Client: The target is the ATP-dependent Clp protease adaptor ClpS: MLKRVLATTLPDTDVEALQRALNERLPRYAVILYNDDYHAMDYVVEALVKSVPDLIVEEAVGIMFEAHNTGSAVVIVCLLEQAELYRDRIQSYGLGAGIKKE

The starting antibody Fv, numbered sequentially along each chain, is: VH: QVQLVQSGAEVKKPGASVKVSCKASGYTPTIYFIEWVRQAPRQGLEWMGEIYLETPYVRLNQKFKDRVTMTRDTSTSTVYMELSSLRSEDTAVYYCARFELGVGMNYWGQGTLVTVSS VL: DIVMTQTPLSLSVTPGQPASISCRSSQSLLLKRGTNNLYWYLHKPGQPPQLLIYEASNRYSGVPDRFSGSGSGTDFTLKISRVEAEDVGVYYCMQQFAHPLTFGGGTKVEIK

Co-folded model of the target and the binder:
Amino acid sequence: MLKRVLATTLPDTDVEALQRALNERLPRYAVILYNDDYHAMDYVVEALVKSVPDLIVEEAVGIMFEAHNTGSAVVIVCLLEQAELYRDRIQSYGLGAGIKKE
Amino acid sequence: QVQLVQSGAEVKKPGASVKVSCKASGYTPTIYFIEWVRQAPRQGLEWMGEIYLETPYVRLNQKFKDRVTMTRDTSTSTVYMELSSLRSEDTAVYYCARFELGVGMNYWGQGTLVTVSS
Amino acid sequence: DIVMTQTPLSLSVTPGQPASISCRSSQSLLLKRGTNNLYWYLHKPGQPPQLLIYEASNRYSGVPDRFSGSGSGTDFTLKISRVEAEDVGVYYCMQQFAHPLTFGGGTKVEIK
């Protein structure tokens, strides 16, 4: 919605610059994985890698170990809409997940 | 070449403890865990738990939680499984196995026979 | 615990004939991606177990192509297209969907 409104009222270069400025000012949210004692490690690793496209297997394993050892782990830090999407995806695997404002 | 070498056979009395070692050798760049699996005479395979060598991570089958301890020595690439309060039904061959993430238990130790008799 | 039920308990097979082993889980092992956390192992006499099939249908390195795995969800099958003498042993399915990891009860395959 914001992109379309800006695109109809401003030149393309101004819209891109404004979008970058707005994005830099927006608050960031951490996606949190909570420890899961039920699912096996292959399940948790797949859930993370499939839920968050930028994660690789090695990172997902590290996140899983941290959640196991400390109760929770940060998966990724991103903008609210993307954090909500990732949280919902992780939750769809039956894992505990949340978001936290940075 | 990946190899898992276990400690030798043991004979124990009921109520004692046994500690089986599993030394891993051979380099691979893959992420792996050490699993412990046992087989009692004329029985199937039974998973006891798993341990990661390089950072703290242990998961135990709840059936054994209060009797099993798994530990590691990173300097010798060795993991240990200790089973306490032994009973005659704990007579079994105990295996360690390397579980490679995305693959399975693709490397197994030779097995350690533990006999519990009075 | 996820219960893994294998049938039959034993098979006696004429050399060169096919064999089929069923494994059923008490709950689905299917991940959203379409993969199944189901594994097949062979325990030959005098040897430790060896991995045959991972993720229900993938042959492990060095496993002959006469072995194939299939199925999804709760119902899985291991097939041996032509049984050979070296295939004698006990076959186990195993799930790695949830803790504790559990094996089926085993299927003994022997030559007639």

Consultant: Every structure and binding effect here is a computer prediction, not a measurement.

Client: With H: and L: marking the binder's heavy and light chains, and target residues unprefixed, is H:Tyr52Arg/L:Arg33Ala/L:Leu101Gly predicted to improve binding, or is it a liability?

Consultant: It's a severe predicted liability. In the starting design, H:Tyr52 rests against Phe65, L:Arg33 lies against the similarly charged Lys50, and L:Leu101 grazes Ala40. The variant cannot be placed reliably on the target, so contacts can't tell us which substitution is responsible. The starting design remains the template.

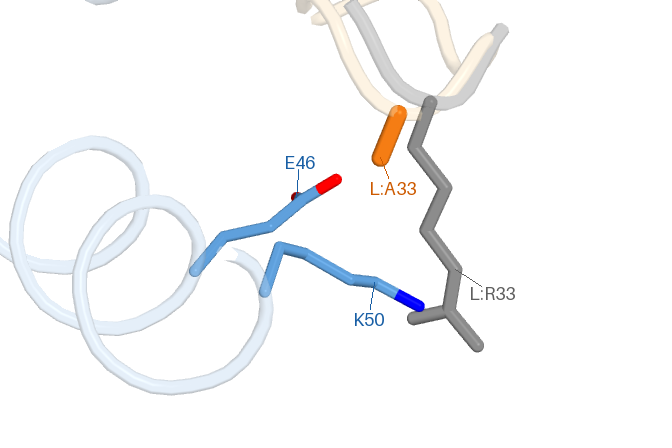
L:Arg33Ala beside Glu46 and Lys50, with the old side chain gray, the new one orange and target residues blue. Only one of the repeated predictions is pictured each time, with dashes for its possible hydrogen bonds; only those that persist from model to model count as bonds in the text.

Client: Would the binder be expected to bind better or worse after H:Pro56Asp/L:Leu31Met/L:Thr35Ser?

Consultant: Neither, it should be similar. In CDR-L1, L:Met31 keeps leucine's contacts with Tyr43 and Glu46 and adds Tyr93, while L:Ser35 preserves threonine's hydrogen bond to Glu46. In CDR-H2, H:Asp56 loses proline's backbone hydrogen bond to Asn69, and H:Arg59 loses some contact. The small gains and losses may cancel, and the template stays.

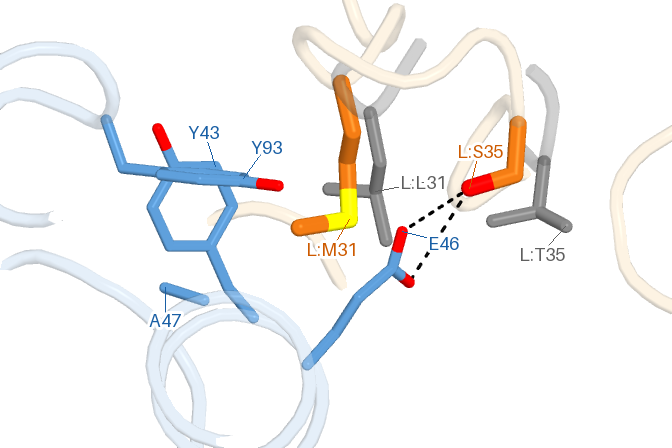
L:Leu31Met/L:Thr35Ser with target residues Tyr43, Glu46, Ala47 and Tyr93.

Client: Does H:Phe99Lys/L:Tyr39Arg improve predicted binding to the target?

Consultant: Yes, greatly. H:Phe99 in CDR-H3 holds a nonpolar ring against the acidic Asp42, whereas lysine forms a salt bridge with it. L:Tyr39 gives up its hydrogen bond to Asp42, and the arginine finds no stable partner on the target, but L:Gln96 now bonds to that aspartate. H:Tyr57 also reaches Met64, and L:Leu31 reaches Tyr93. Charge pairing is a plausible cause, although neither substitution is tested alone. This variant becomes the template.

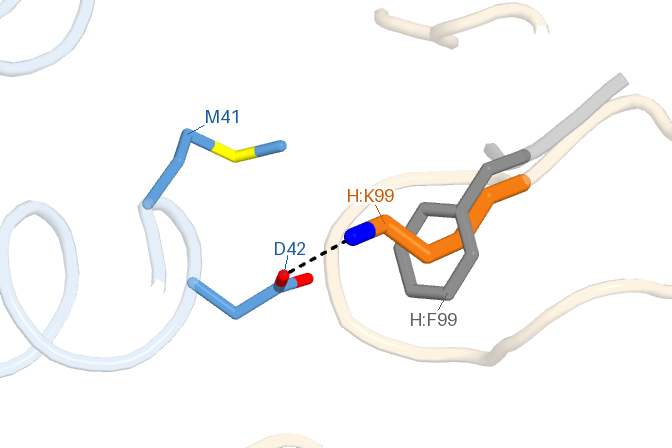
H:Phe99Lys with target residues Met41 and Asp42.

Client: Is the H:Tyr57His variant predicted to bind less well than the template?

Consultant: Yes, less well. This CDR-H2 tyrosine lies across Met64, Phe65 and His68 on a target helix, and the smaller histidine retains only Phe65. The neighboring H:Pro56 and H:Val58 also lose their backbone hydrogen bonds to Asn69 and His68. New contacts elsewhere with Met41 and Val57 apparently don't compensate, which suggests that the larger ring helps seat the loop. We keep tyrosine.

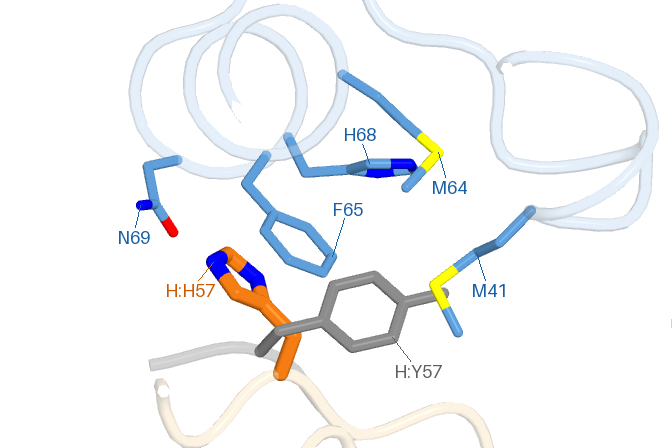
H:Tyr57His with target residues Met41, Met64, Phe65, His68 and Asn69.

Client: H:Arg59Leu/L:Leu31Lys/L:Phe97Tyr: keep or toss, binding-wise?

Consultant: Toss; predicted binding worsens sharply. H:Arg59 in CDR-H2 forms a salt bridge with Asp37, bonds to the Asp36 backbone and leans on His68, while leucine merely brushes His68. L:Lys31 gains a salt bridge with Glu46 but loses Tyr93, and L:Tyr97 keeps phenylalanine's contacts. Removing a positive charge from beside the target's acidic loop looks costly, but the three effects can't be separated.

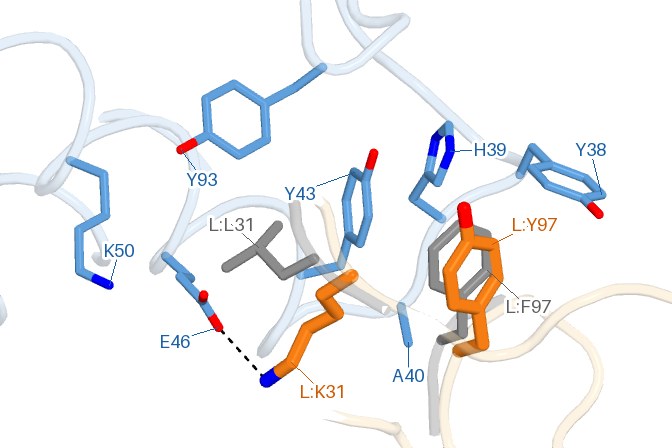
L:Phe97Tyr/L:Leu31Lys with target residues including His39, Ala40, Tyr43, Glu46 and Tyr93.

Client: Would ordering L:Phe97Met/L:Ala98Gln give me a better binder than I have now?

Consultant: No, a much worse one is predicted, so the template stands. Both positions are in CDR-L3. Methionine keeps the backbone hydrogen bond to Ala40 and the contact with Tyr43, but loses His39. Alanine sits snugly against Tyr38, whereas glutamine only skims that loop. Hydrogen bonds from L:Gln27 to Tyr38 and L:Thr35 to Glu46 also disappear, though L:Arg33 gains a salt bridge with Glu46. Either substitution could be disturbing the fit.

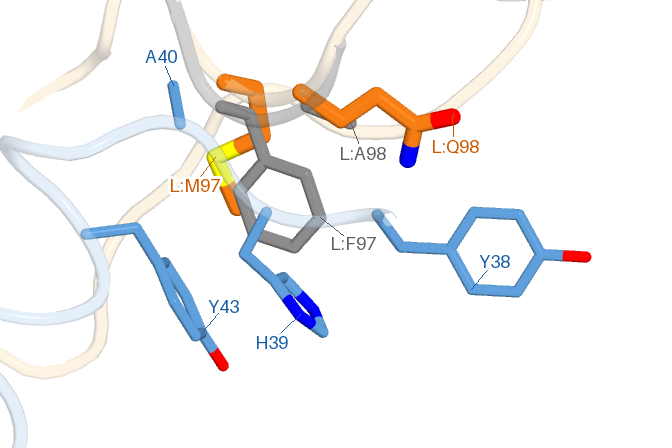
L:Phe97Met/L:Ala98Gln with target residues Tyr38, His39, Ala40 and Tyr43.

Client: Does H:Arg59Asn/L:Ala98Tyr improve binding, or is it a liability?

Consultant: It's predicted to be a major liability, and we keep neither substitution. No dependable model of this complex emerges, so any reason is inference. Asparagine is short and uncharged and cannot reproduce arginine's salt bridge with Asp37, while tyrosine may be too bulky for the spot where alanine meets Tyr38.

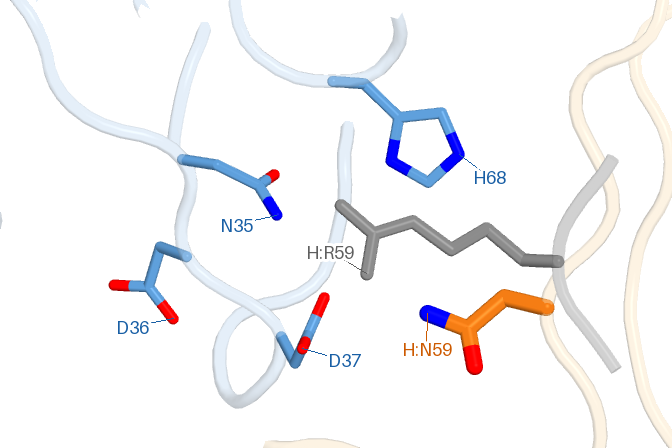
H:Arg59Asn with target residues Asn35, Asp36, Asp37 and His68.

Client: Would the binder bind better or worse after L:Leu31Ile?

Consultant: Better, according to the prediction. Leucine at this CDR-L1 position already touches Tyr43, Glu46 and Tyr93. Isoleucine keeps those and adds Ala47. The two are equal in size, but isoleucine branches nearer the backbone, which may help it fill this largely nonpolar patch between target helices. L:Ile31 joins the template.

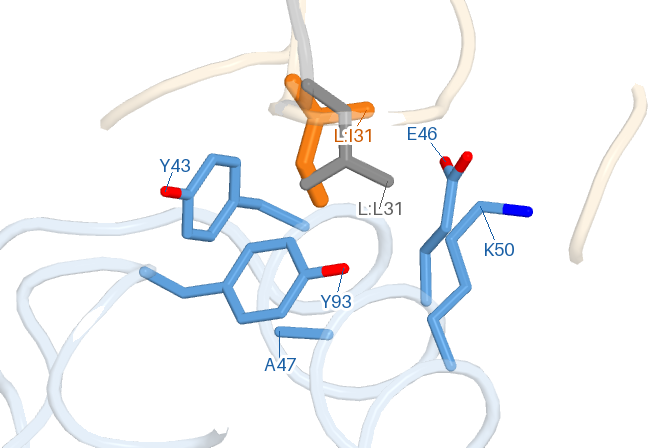
L:Leu31Ile with target residues Tyr43, Glu46, Ala47, Lys50 and Tyr93.

Client: Does L:Ala98Gln on its own improve binding to the target?

Consultant: No, it makes computed binding far worse. Alanine's close fit against Tyr38 again gives way to glancing contacts with Tyr38, His39 and Ala40. In CDR-L1, L:Gln27 loses its hydrogen bond to Tyr38, L:Ile31 loses Ala47, and L:Thr35 loses its backbone bond to Glu46. A larger side chain probably shifts the light chain's seating, and this could by itself account for the L:Phe97Met/L:Ala98Gln result. Alanine stays.

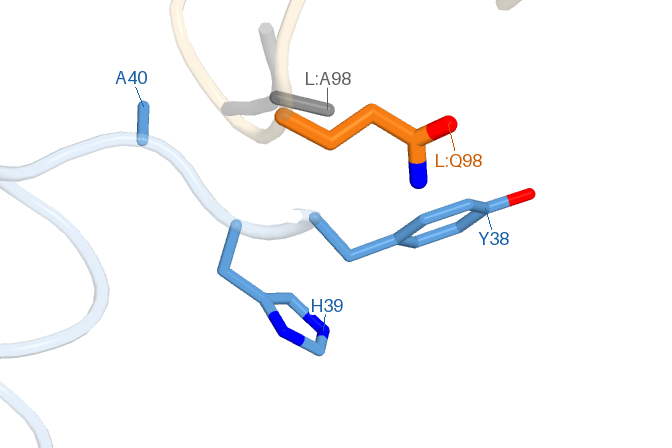
L:Ala98Gln with target residues Tyr38, His39 and Ala40.

Client: Does the L:Asn37Tyr variant bind the target less well than the template?

Consultant: No, it's expected to bind about as well. Asparagine in CDR-L1 hardly reaches Asp42 and Tyr43. Tyrosine lies against both and hydrogen-bonds to Glu46 and the Asp42 backbone. However, backbone bonds from L:Lys32 to Tyr93 and L:Thr35 to Glu46 are lost, so the loop may simply trade one hold for another. The template is unchanged.

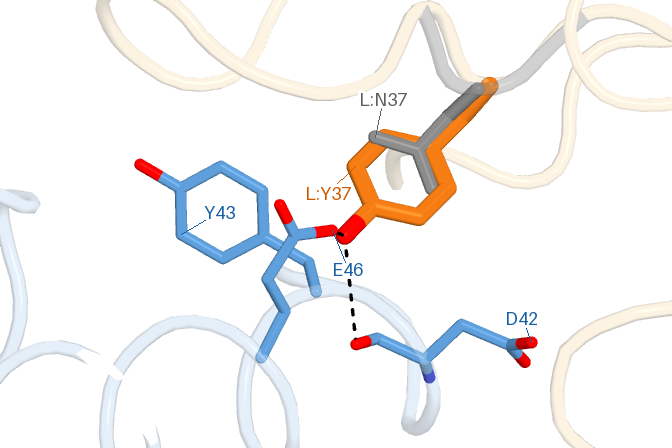
L:Asn37Tyr with target residues Asp42, Tyr43 and Glu46.

Client: L:Arg33Gly/L:Asn37Tyr/L:His99Asn: keep or toss, binding-wise?

Consultant: Keep; predicted binding improves, and this is the new template. Glycine gives up a backbone hydrogen bond to Lys50 but removes a positive charge near it. L:Tyr37 makes the contacts just described. In CDR-L3, L:Asn99 retains histidine's bonds to the Tyr38 and His39 backbone and adds one to the Asp37 backbone, while losing contact with Ala40. Since the tyrosine alone is neutral, the gain presumably involves one or both of the other substitutions, perhaps in combination with it.

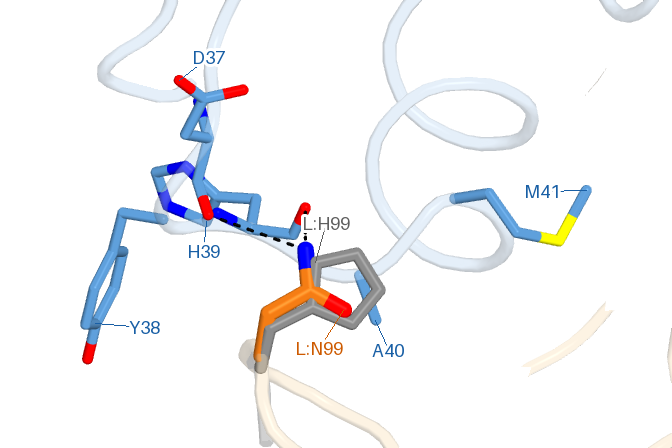
L:His99Asn with target residues Asp37, Tyr38, His39, Ala40 and Met41.

Client: Would ordering H:Leu101Ile/L:Ile31Leu give me a better binder than I have now?

Consultant: No, an equivalent one is predicted, so the template stays. In CDR-H3, H:Ile101 holds on to Met41 but loses Asp42. The restored L:Leu31 now covers everything isoleucine does, including Ala47, and touches Lys50 too. Isoleucine's earlier advantage may therefore depend on the surrounding loop.

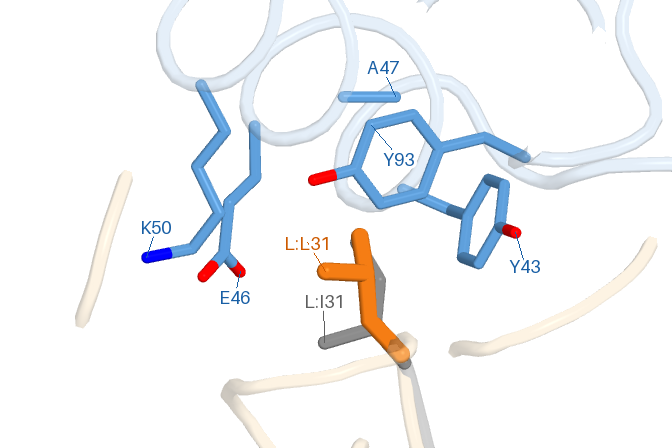
L:Ile31Leu with target residues Tyr43, Glu46, Ala47, Lys50 and Tyr93.

Client: Does H:Thr55Val/L:Tyr37Leu improve binding, or is it a liability?

Consultant: Neither; it's modelled as neutral and isn't carried forward. Valine in CDR-H2 turns threonine's faint touch on Phe65 into a nonpolar contact. L:Leu37 still meets Tyr43 but cannot make tyrosine's hydrogen bonds to Asp42 and Glu46. The backbone bonds from L:Lys32 and L:Thr35 return, which supports the idea of a trade within CDR-L1.

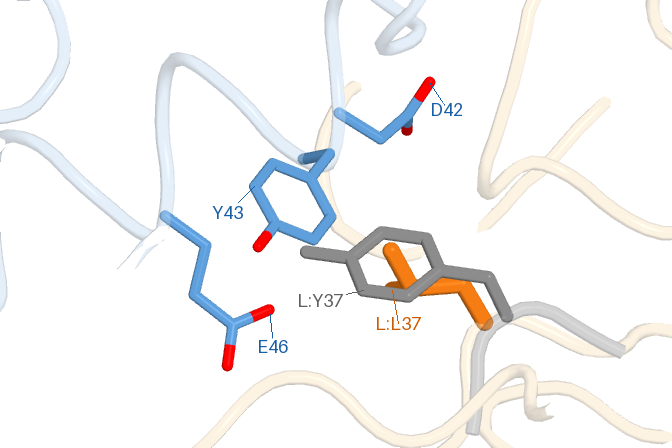
L:Tyr37Leu with target residues Asp42, Tyr43 and Glu46.

Client: Would the binder bind better or worse after H:Pro56Tyr?

Consultant: Neither, predicted binding is similar. This position hydrogen-bonds to Asn69 through the backbone, and tyrosine preserves that bond without adding a contact. The side chain seems to matter little here, and the template keeps proline.

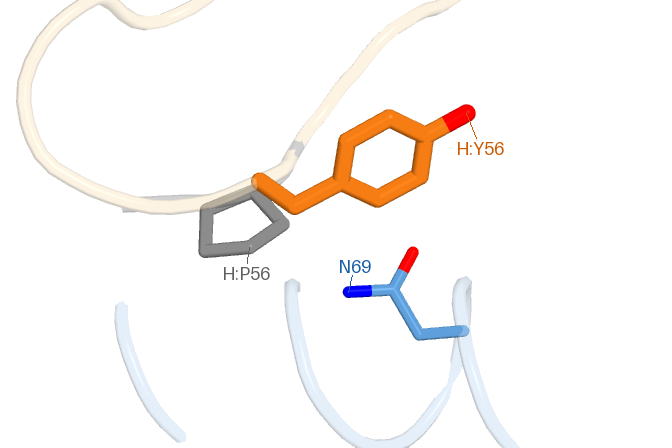
H:Pro56Tyr with target residue Asn69.

Client: Does H:Phe33Leu improve binding to the target?

Consultant: No, it's roughly neutral in the prediction. The CDR-H1 phenylalanine spans Met41 and Phe65, whereas leucine reaches only Met41. H:Leu101 also loses Met41, while L:Thr35 gains a hydrogen bond to Glu46. Perhaps the CDR-H2 tyrosines cover Phe65 well enough without this ring. The template stays as it is.

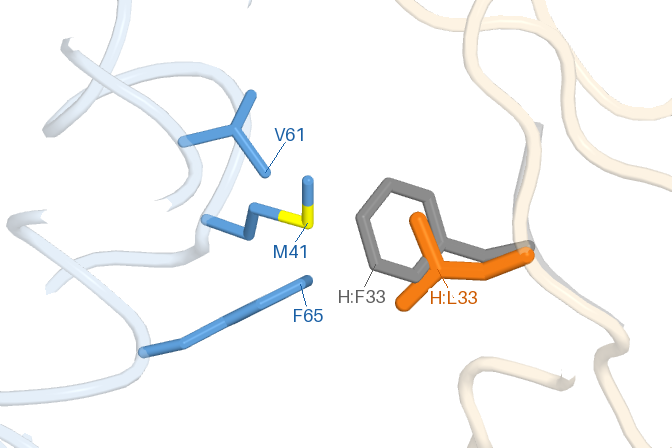
H:Phe33Leu with target residues Met41, Val61 and Phe65.

Client: Does the H:Val58Thr/L:Ile31Leu/L:Asn99Thr variant bind less well than the template?

Consultant: No, about as well by computation, so nothing is carried forward. H:Thr58 keeps valine's backbone bond to His68, and L:Leu31 again covers isoleucine's patch plus Lys50. L:Thr99, small and polar like asparagine, still bonds to the Asp37 and Tyr38 backbone, exchanging the His39 bond for contact with Ala40. H:Arg59 loses its Asp37 salt bridge and His68 hydrogen bond, but new bonds to the Asp37 and His39 backbone may compensate.

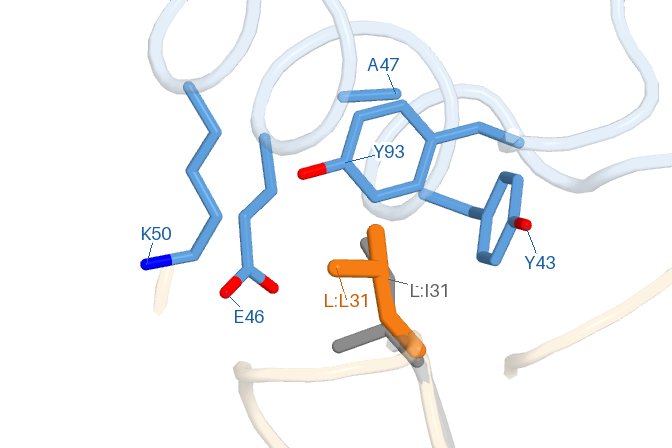
L:Ile31Leu amid target residues Tyr43, Glu46, Ala47, Lys50 and Tyr93.

Client: H:Tyr52Met/L:Ile31Met: keep or toss, binding-wise?

Consultant: Either. Expected binding is essentially unaffected, so we stay with the template. H:Met52 touches Val61 in place of tyrosine's Phe65, and H:Pro56 picks up Phe65 while losing its bond to Asn69. L:Met31 meets the same residues as isoleucine. Both sites appear to accept a flexible nonpolar side chain.

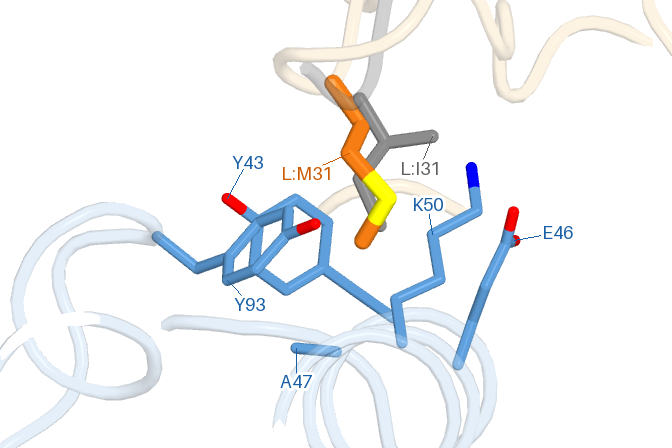
L:Ile31Met with target residues Tyr43, Glu46, Ala47, Lys50 and Tyr93.

Client: Would ordering H:Tyr57Val/L:Gly33Glu/L:Gly34Asp give me a better binder than I have now?

Consultant: No, a worse one is predicted, and the template holds. Valine keeps Phe65 and His68 but swaps Met64 for Met41. As with histidine at this position, H:Pro56 loses its bond to Asn69, and here H:Arg59 loses its salt bridge too. Both CDR-L1 glycines only graze Lys50. L:Glu33 makes no lasting contact, while L:Asp34 pairs with Lys50 but sits near the negative Glu46. The missing ring, charge repulsion or both could be responsible.

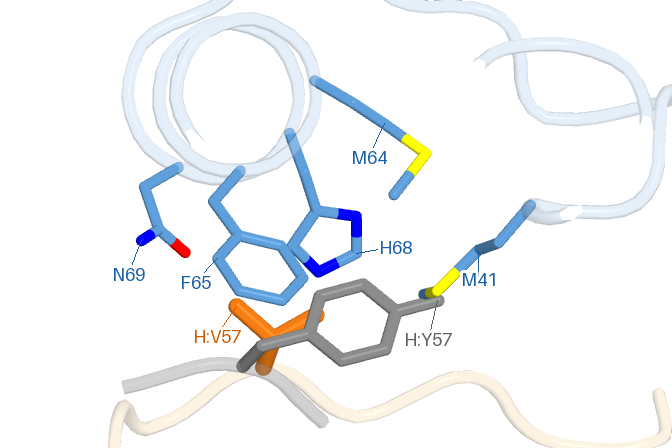
H:Tyr57Val with target residues Met41, Met64, Phe65, His68 and Asn69.

Client: Which design ranks best overall?

Consultant: The one carrying H:Phe99Lys/L:Leu31Ile/L:Arg33Gly/L:Asn37Tyr/L:Tyr39Arg/L:His99Asn. It is predicted to bind far better than the start, with a confidently modelled interface. Its sequence is: VH: QVQLVQSGAEVKKPGASVKVSCKASGYTPTIYFIEWVRQAPRQGLEWMGEIYLETPYVRLNQKFKDRVTMTRDTSTSTVYMELSSLRSEDTAVYYCARKELGVGMNYWGQGTLVTVSS VL: DIVMTQTPLSLSVTPGQPASISCRSSQSLLIKGGTNYLRWYLHKPGQPPQLLIYEASNRYSGVPDRFSGSGSGTDFTLKISRVEAEDVGVYYCMQQFANPLTFGGGTKVEIK

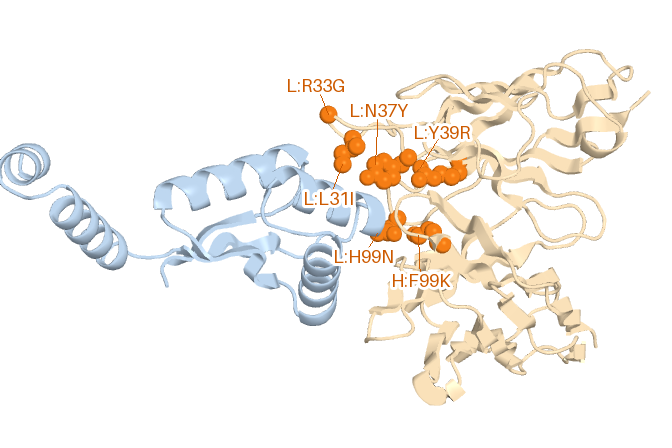
The whole final complex, with the target pale blue, the binder pale orange and side chains that differ from the start as orange spheres.

Client: What does this target want from a binder?

Consultant: Around Asp42, the predictions favor positive and polar partners: lysine at H:99, introduced together with arginine at L:39, and a hydrogen bond from L:Gln96. The patch of Tyr43, Ala47 and Tyr93 suits a nonpolar side chain at L:31. Isoleucine leads in the one direct comparison, though leucine and methionine serve in combinations.

Along the loop from Asp36 to Ala40, they favor a small alanine at L:98, a hydrogen-bonding residue such as asparagine at L:99, and probably an aromatic ring at L:97 and arginine at H:59, though neither is changed alone. The helix bearing Met64, Phe65 and His68 is best matched by tyrosine at H:57.

There is more latitude at H:33, H:55, H:56, H:58, H:101 and L:37, and extra contacts don't necessarily raise predicted affinity. The predictions argue against enlarging L:Ala98 or shrinking H:Tyr57 and, less certainly, against replacing H:Arg59 with a shorter neutral residue or placing an acidic side chain beside Glu46.